Student: The target is a transcriptional regulator from Porphyromonas, a predicted component of a viral defense system, possibly just one domain of it.

Target sequence: MVYGTFIESVLAEGRLTFSREELISRGVSPELVKRTISRYTQLGKLYSIRQGFYAIVTPEFSTQNRVPEVLFIDDLMKYLHTPYYVSLLSAAALHGAGHQQPMSFFVTQSGTKIRNIETGKHLIDFTLSQHWESESVMTLKTRTGYIQVSTPEATIFDLVISQKKIGLGRSIEVIQELTDIIQKSKMRSLVRFYPVAIRQRVGYILDFIGVDSTIIESSLKSEILHKVPFSLSKPRVGTADEKWKVIMNETITTDIL

Starting nanobody, numbered sequentially: QVQLVESGGGLVQAGGSLRLSCTASGRTSSIERMAWFRQAPGKEREFLATVFWDDGDTYYMDSVKGRFTISRDKGKNTVYLQMDSLKPEDTAVYYCTAGVYETGFKLYWGQGTQVTVSS

A model of the two together, with the target as the first chain:
Amino acid sequence: MVYGTFIESVLAEGRLTFSREELISRGVSPELVKRTISRYTQLGKLYSIRQGFYAIVTPEFSTQNRVPEVLFIDDLMKYLHTPYYVSLLSAAALHGAGHQQPMSFFVTQSGTKIRNIETGKHLIDFTLSQHWESESVMTLKTRTGYIQVSTPEATIFDLVISQKKIGLGRSIEVIQELTDIIQKSKMRSLVRFYPVAIRQRVGYILDFIGVDSTIIESSLKSEILHKVPFSLSKPRVGTADEKWKVIMNETITTDIL
Amino acid sequence: QVQLVESGGGLVQAGGSLRLSCTASGRTSSIERMAWFRQAPGKEREFLATVFWDDGDTYYMDSVKGRFTISRDKGKNTVYLQMDSLKPEDTAVYYCTAGVYETGFKLYWGQGTQVTVSS
């Protein structure tokens, strides 16, 4: 059968996902593709991640009926023709940081905004970014190939930038764990690509958690620092830290540290 | 095979309003989302907003949030960009895009429409 041979070829490539178009390219009519997808979905042999893109449920995943996002995210984003990197709490988890698995799988994308994937099996949260430096992203090997992931250093900055989405307290908790694995040379090369306000907030966080902030501080020596709020979710009211000019408009809870 | 034609551009004074339209033709039943970009002279193309075709949900960049409104009319295969409180820095060529399922996922672009905001 054409479907069985097709599935074997996808698995032989080390992939766990395929698109509707790949099946049509084998000379199968759109109507037959639709019926075939429907039948094997009812049998629990595959499921839809999004319109036109399907996961293959191999015996390894048959109990949970779910393929982990890291095993298909690169294939999905190639299907969507959209540059990306795994980011925020998901990138932190891939670097071994964070106490709990995030409920959503976080992806930063370029181009036009992609709709978040919200199904019974997957919560994939897309953040649109118009630009990022190649030094902010690294390749990680998985069983199904390679994925793009923010470096530990870039993840620290991204968590501060996206504090409204993640929560400031949660961001600081994860940053503390990420500081155990950052490389000073990479931090030094990366820091100047971030806005002054973001560097001020990161520097303040590093001092708060007792981590060497010298690289951040040195990047700011030639800059004029304006007062900036620590929390983006609160009014710009409160005492400003003298060193970083960060307005202390949110109290960090002791449960995080 | 989707063609996109923008209209509604022109000259407007600062503080004024314009409404851009973009009509899709061809194989429009497979549109997933439509979006607006702009490109000012000498600058990179800038994403502005997306509308999702099935339910009309929207996403905006902070630079235009609150001033620009994206919407769609499925019956006319048309996306709109209502631009209010226009500033001279909004002067640009505005491009419509459509994300479409055909043989694979594809992003189509219109020819663009000029918006000029005088001070």

Tutor: All structures and binding effects here are computed estimates, untested by experiment.

Student: The nanobody's Tyr101, in CDR3, hydrogen-bonds to the target's Arg50 and rests against Gln51 and Tyr79. What does Tyr101→Asp do?

Tutor: It ranks lower, with no dependable pose. Aspartate could pair with arginine, but probably lacks the ring's reach and surface. The starting design remains the current lead.

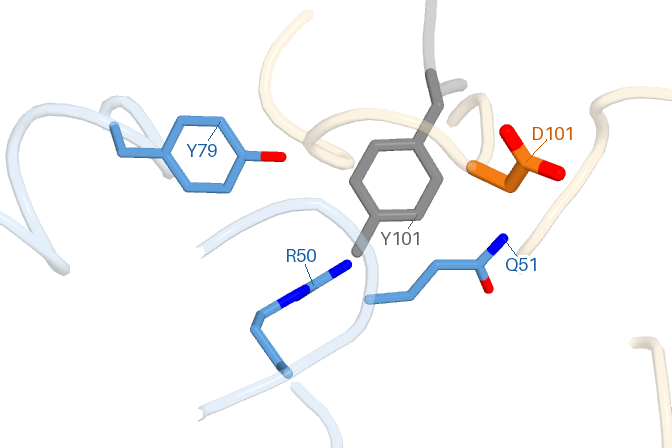
Tyr101→Asp beside the target's Arg50, Gln51 and Tyr79, with the old side chain gray, the new one orange and target residues blue. Here and below, any dashes link polar atoms that lie close in one sampled model; the discussion ignores those that don't recur across predictions.

Student: In CDR2, Tyr59 lies against the target's Lys113 and Leu128, while the backbone of CDR3's Gly104 hydrogen-bonds to its Glu21. What about Tyr59→Arg with Gly104→Val?

Tutor: This is a poorer predicted binder, and its placement is uncertain. Losing the ring or constraining the glycine's backbone could each be responsible.

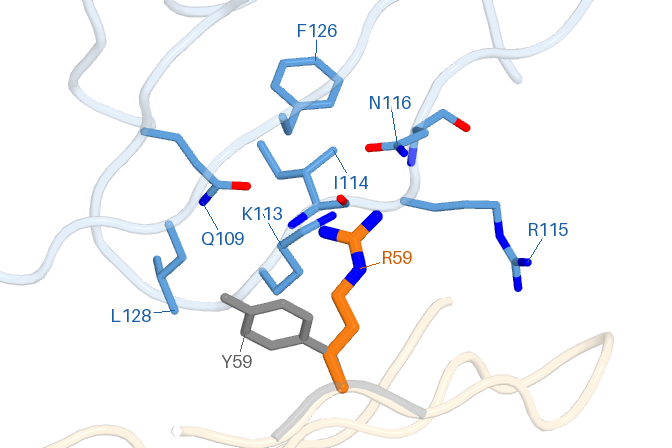
Tyr59→Arg, overlaid on the earlier pose, among target residues including Lys113, Arg115 and Leu128.

Student: Glu32, in CDR1, forms a salt bridge with the target's Arg50. Suppose Glu32→Arg accompanies Tyr59→Leu?

Tutor: The candidate ranks far lower and finds no reliable position. Arginine facing arginine may repel, though the smaller side chain at 59 could also contribute.

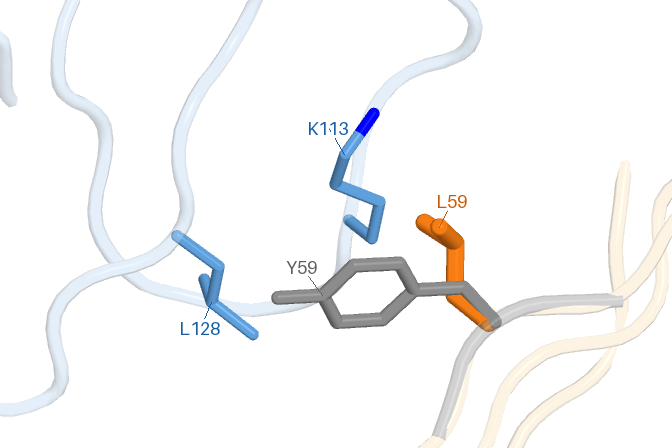
Tyr59→Leu, overlaid on the earlier pose, near the target's Lys113 and Leu128.

Student: CDR2's Phe52 sits against the target's Ile114 and Arg115. How does Phe52→Val fare?

Tutor: It is a much poorer predicted binder, without a trustworthy pose. Valine keeps the hydrophobic character, so the ring's size and flat face probably matter.

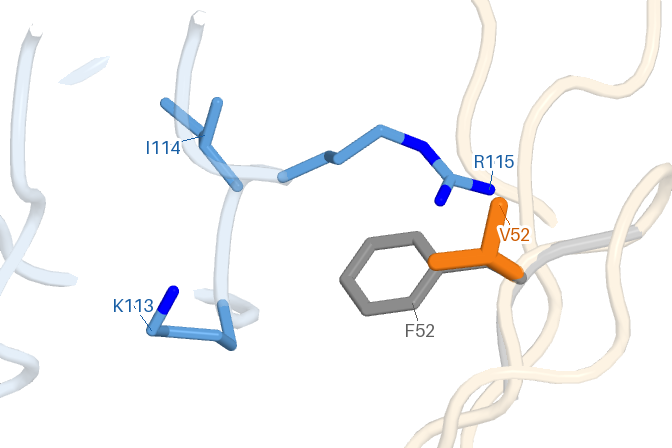
Phe52→Val, overlaid on the earlier pose, beside the target's Lys113, Ile114 and Arg115.

Student: In CDR3, Glu102 only grazes the target's Glu21, and Lys106 has no consistent contact. What about Glu102→Asp with Lys106→Gln?

Tutor: The pair ranks far higher and becomes the current lead. Asp102 still grazes Glu21, Gln106 brushes the target's His81, and the nanobody's Leu107 now leans on that histidine, while Glu32 loses its salt bridge. The loop may settle more favorably, but these contacts hardly explain so large a gain, and neither mutation can be credited alone.

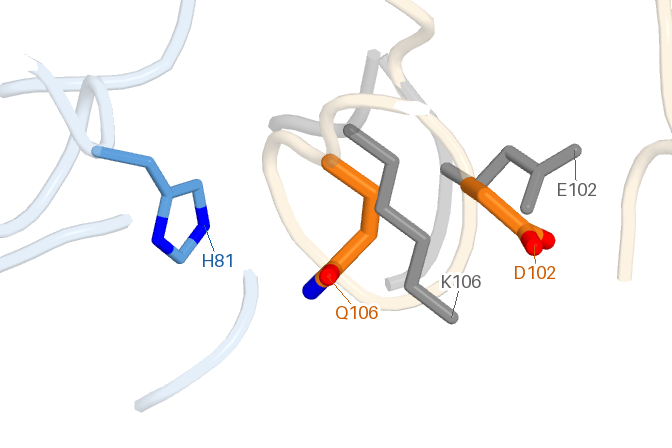
Glu102→Asp and Lys106→Gln, shown with the target's His81.

Student: In this lead, Tyr101 still meets the target's Arg50 and Gln51. What happens with Tyr101→Lys?

Tutor: It ranks far lower, and the pose is unresolved. Since both aspartate and lysine lose ground here, the missing ring is a likelier common cause than the sign of the charge.

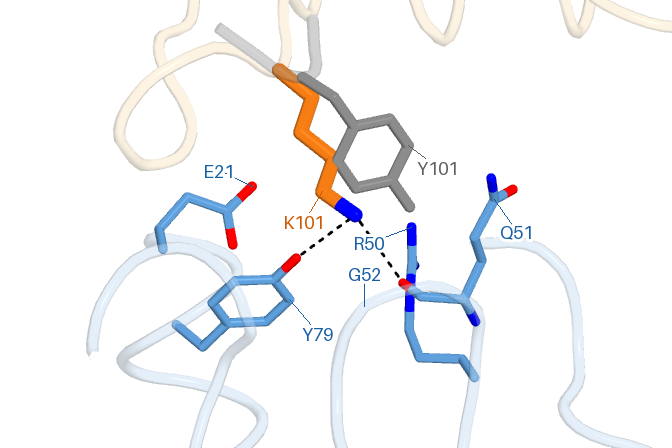
Tyr101→Lys among the target's Glu21, Arg50, Gln51, Gly52 and Tyr79.

Student: Take Phe52, on the target's Ile114 and Arg115, and Leu107, on its His81. How do Phe52→Lys and Leu107→Ile do together?

Tutor: They make a much poorer predicted binder that cannot be placed with confidence. I suspect the lysine, which removes the ring and brings positive charge toward Arg115, but the two aren't separated.

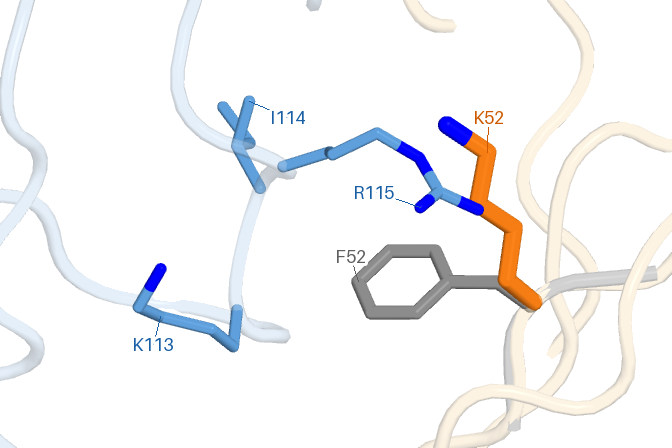
Phe52→Lys, overlaid on the earlier pose, near the target's Lys113, Ile114 and Arg115.

Student: Asp55, in CDR2, makes a salt bridge to the target's Arg115. What about Asp55→Pro?

Tutor: The ranking falls sharply, and no clear pose emerges. Losing the charge pair is a plausible cause, and proline may also distort the loop.

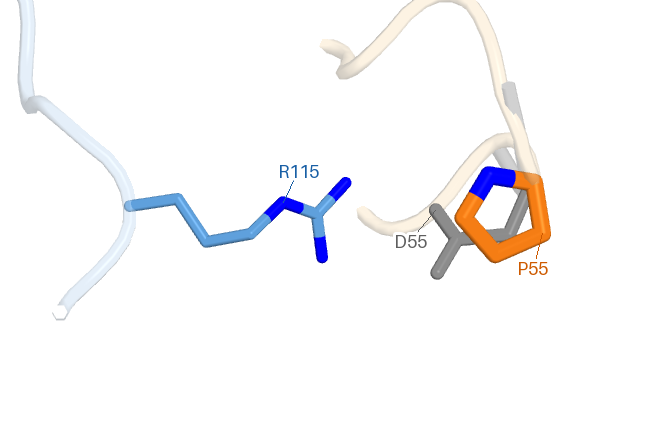
Asp55→Pro, overlaid on the earlier pose, beside the target's Arg115.

Student: Tyr59 covers the target's Lys113 and Leu128, and Leu107 touches its His81. What follows from Tyr59→Gln and Leu107→Gln?

Tutor: That candidate ranks far lower, with its docking in doubt. Both mutations replace nonpolar surface with a polar amide, so either could weaken the packing.

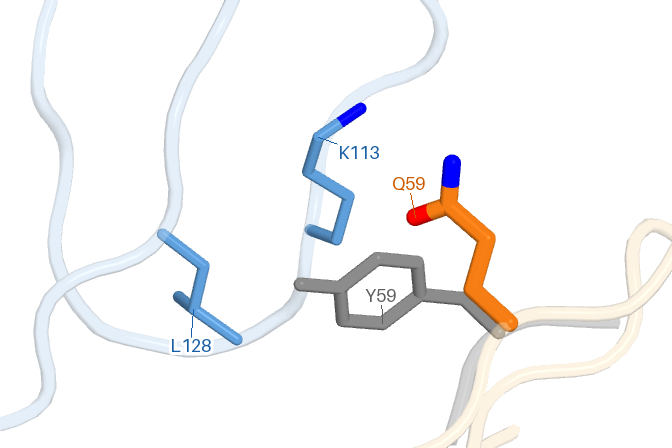
Tyr59→Gln near the target's Lys113 and Leu128.

Student: CDR3's Phe105 nestles against the target's Tyr79 and Leu80, and its backbone hydrogen-bonds to His81. What about Phe105→Leu with Tyr59→Trp, over the target's Lys113 and Leu128?

Tutor: It is a much poorer predicted binder. Trp59 keeps the same partners. Leu105 retains Leu80 and His81, but swaps packing against Tyr79 for a hydrogen bond between backbones. Glu32 regains its salt bridge, while the nanobody's Phe37 loses the target's Gly111 and Leu107 loses His81. Poorer packing may be the cost, though either mutation could cause it.

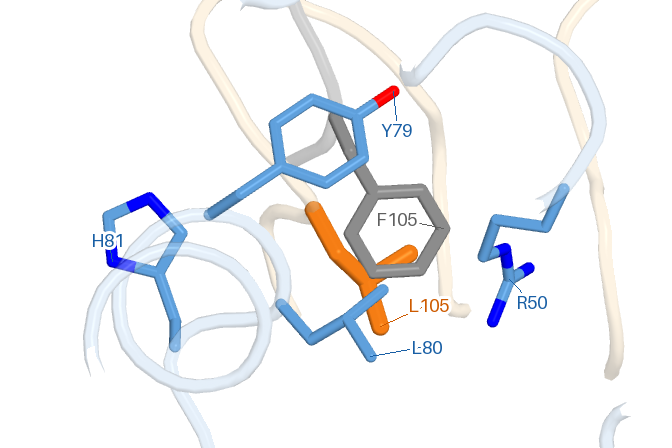
Phe105→Leu beside the target's Arg50, Tyr79, Leu80 and His81.

Student: And Phe105→Tyr alone, at that same patch of target?

Tutor: This ranks higher and takes over as the current lead. Tyr105 preserves the contacts with Tyr79, Leu80 and His81, and the framework's Met61 now meets the target's Leu128. Keeping a ring likely preserves the fit, but the hydroxyl has no evident partner to explain the gain.

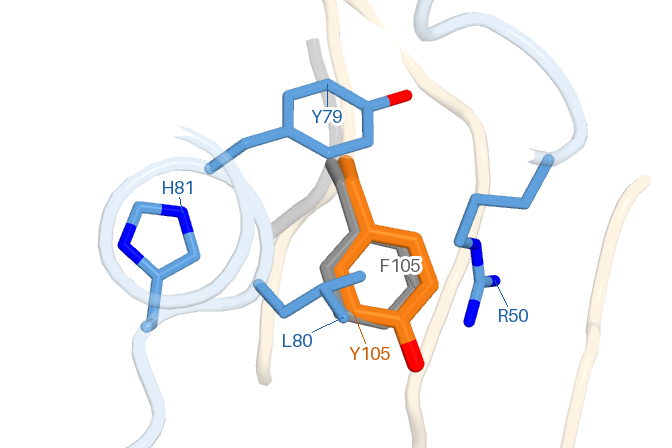
Phe105→Tyr beside the target's Arg50, Tyr79, Leu80 and His81.

Student: CDR1's Arg33 hydrogen-bonds to the target's Thr112 and the backbone of Lys113, and Leu107 rests on its His81. What about Arg33→Leu with Leu107→Ile?

Tutor: The result is a better predicted binder, and both mutations enter the current lead. Leu33 lies against Thr112, and Ile107 only skims the target's Leu80 and His81. The nanobody's Ala35 loses Thr112, while Glu32 again pairs with the target's Arg50. Arg33 was close to Arg50 in the starting design, so removing its charge may help, although that isn't tested alone.

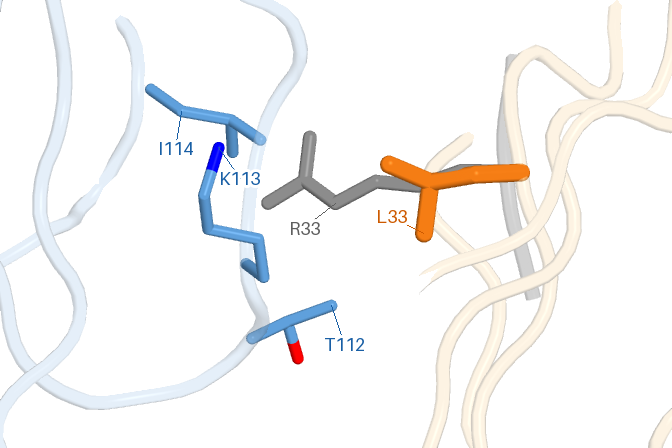
Arg33→Leu near the target's Thr112, Lys113 and Ile114.

Student: Asp55 pairs with the target's Arg115, and Thr97, in CDR3, lightly touches its Thr112. How do Asp55→Asn and Thr97→Ile compare?

Tutor: They rank far lower, leaving no credible pose. Asparagine has aspartate's shape without its charge, which points to the salt bridge, but the bulkier isoleucine could also interfere.

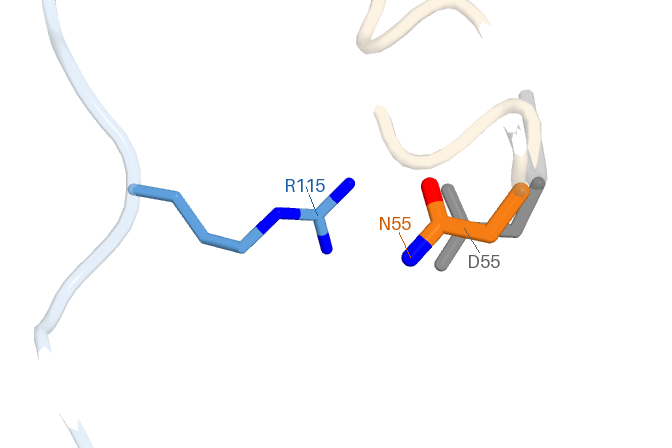
Asp55→Asn, overlaid on the earlier pose, beside the target's Arg115.

Student: Phe52 and Asp55 both engage the target's Arg115. What if Phe52→Trp joins Asp55→Asn?

Tutor: The predicted binding is much poorer and the arrangement uncertain. The larger ring may fit badly, or the lost charge may account for it all.

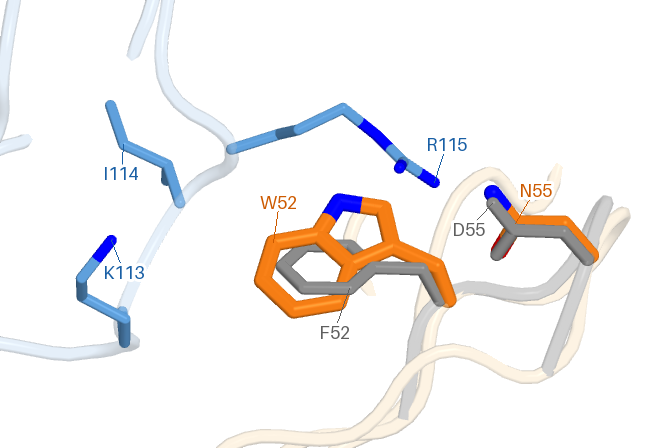
Phe52→Trp and Asp55→Asn, overlaid on the earlier pose, near the target's Lys113, Ile114 and Arg115.

Student: Phe52 and Tyr59 together cover the target's Lys113 to Arg115, plus Leu128. What about Phe52→Ser with Tyr59→Phe?

Tutor: This ranks far lower, with no settled pose. Serine gives up even more surface than valine did at 52, so the result says little about phenylalanine at 59.

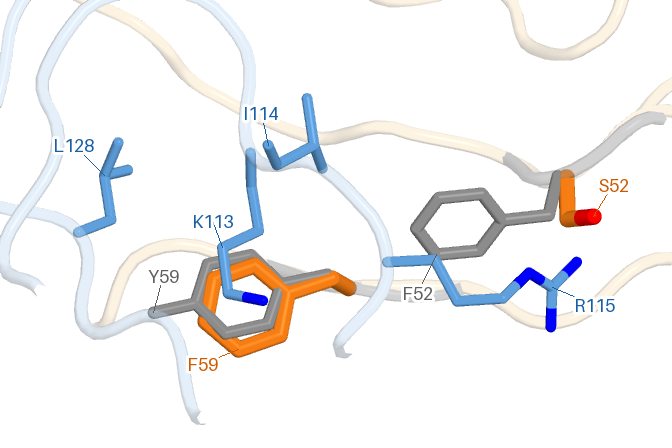
Phe52→Ser and Tyr59→Phe, overlaid on the earlier pose, with the target's Lys113, Ile114, Arg115 and Leu128.

Student: Back around the target's Arg115, how does Phe52→Tyr with Asp55→Ser fare?

Tutor: It is a far poorer predicted binder, and the modeled placement is unreliable. Tyrosine keeps the ring, making the missing acid my main suspect, though the added hydroxyl isn't ruled out.

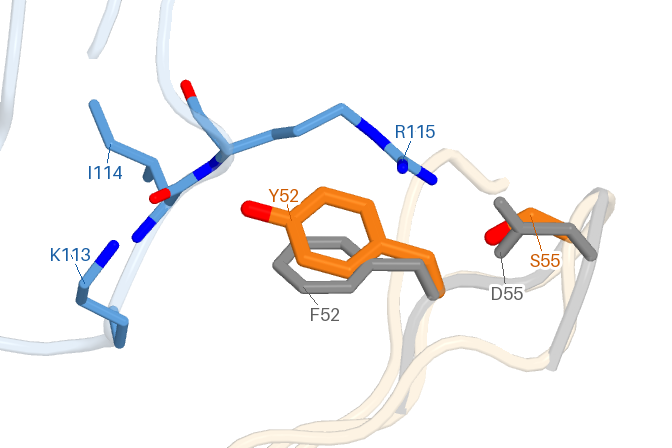
Phe52→Tyr and Asp55→Ser, overlaid on the earlier pose, near the target's Lys113, Ile114 and Arg115.

Student: Tyr101 now rests on the target's Gln51 and Gly52, while Asp55 holds its Arg115. What about Asp55→Tyr with Tyr101→Met?

Tutor: The candidate ranks far lower and lacks a convincing pose. It gives up both an acid and a ring whose separate replacements already hurt, so both losses may contribute.

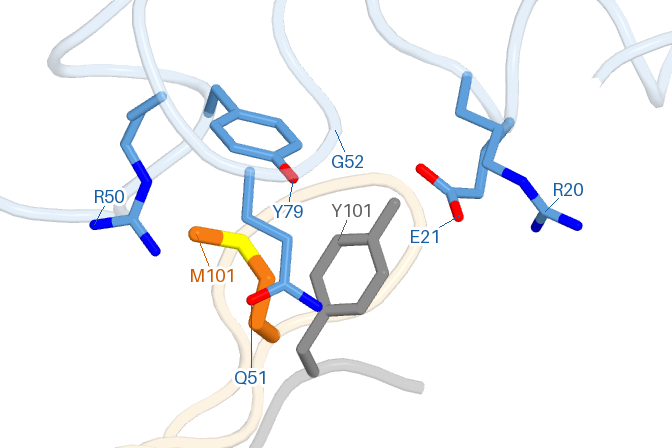
Tyr101→Met, overlaid on the earlier pose, among target residues including Arg50, Gln51, Gly52 and Tyr79.

Student: Which design comes out best overall?

Tutor: The current lead, carrying Arg33→Leu, Glu102→Asp, Phe105→Tyr, Lys106→Gln and Leu107→Ile. It ranks far above the start, and its interface is predicted with confidence.

Its sequence: QVQLVESGGGLVQAGGSLRLSCTASGRTSSIELMAWFRQAPGKEREFLATVFWDDGDTYYMDSVKGRFTISRDKGKNTVYLQMDSLKPEDTAVYYCTAGVYDTGYQIYWGQGTQVTVSS

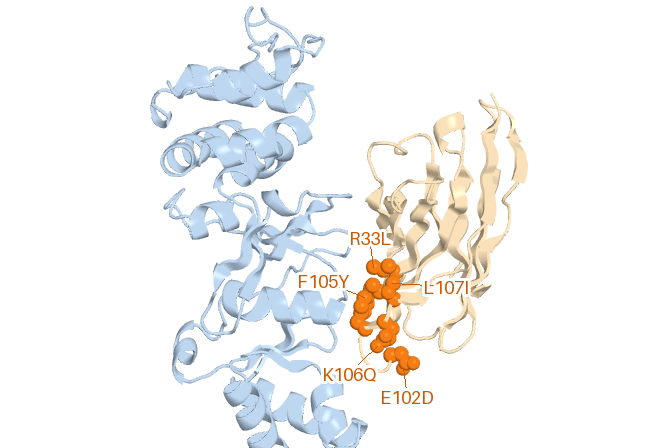
The whole final complex, with the target pale blue, the nanobody pale orange and side chains that differ from the start as orange spheres.

Student: So what does this target want from a binder?

Tutor: The predictions favor acids and flat rings around the target's loop from Gly111 to Arg115. Asp54 and Asp55 pair with Arg115, Phe52 covers Ile114 and Arg115, and Tyr59 spans Lys113 and Leu128, though position 59 never changes alone. The nanobody's Leu33, Phe37, Phe47 and Met61 add nonpolar contacts around the target's Thr112 and Leu128.

In CDR3, they favor tyrosine at 101, against the target's Gln51 and Gly52, and at 105, against its Tyr79 and Leu80, with backbone hydrogen bonds from Gly104 and Tyr105 to its Glu21 and His81. Glu32 suits the target's Arg50, although that bridge comes and goes among the leads. The largest gain comes from Asp102 and Gln106 together, at the edge of the interface.

They argue against shrinking Phe52, removing the acid at 55, replacing the ring at 101 and, more tentatively, placing positive charge near the target's Arg50 or Arg115.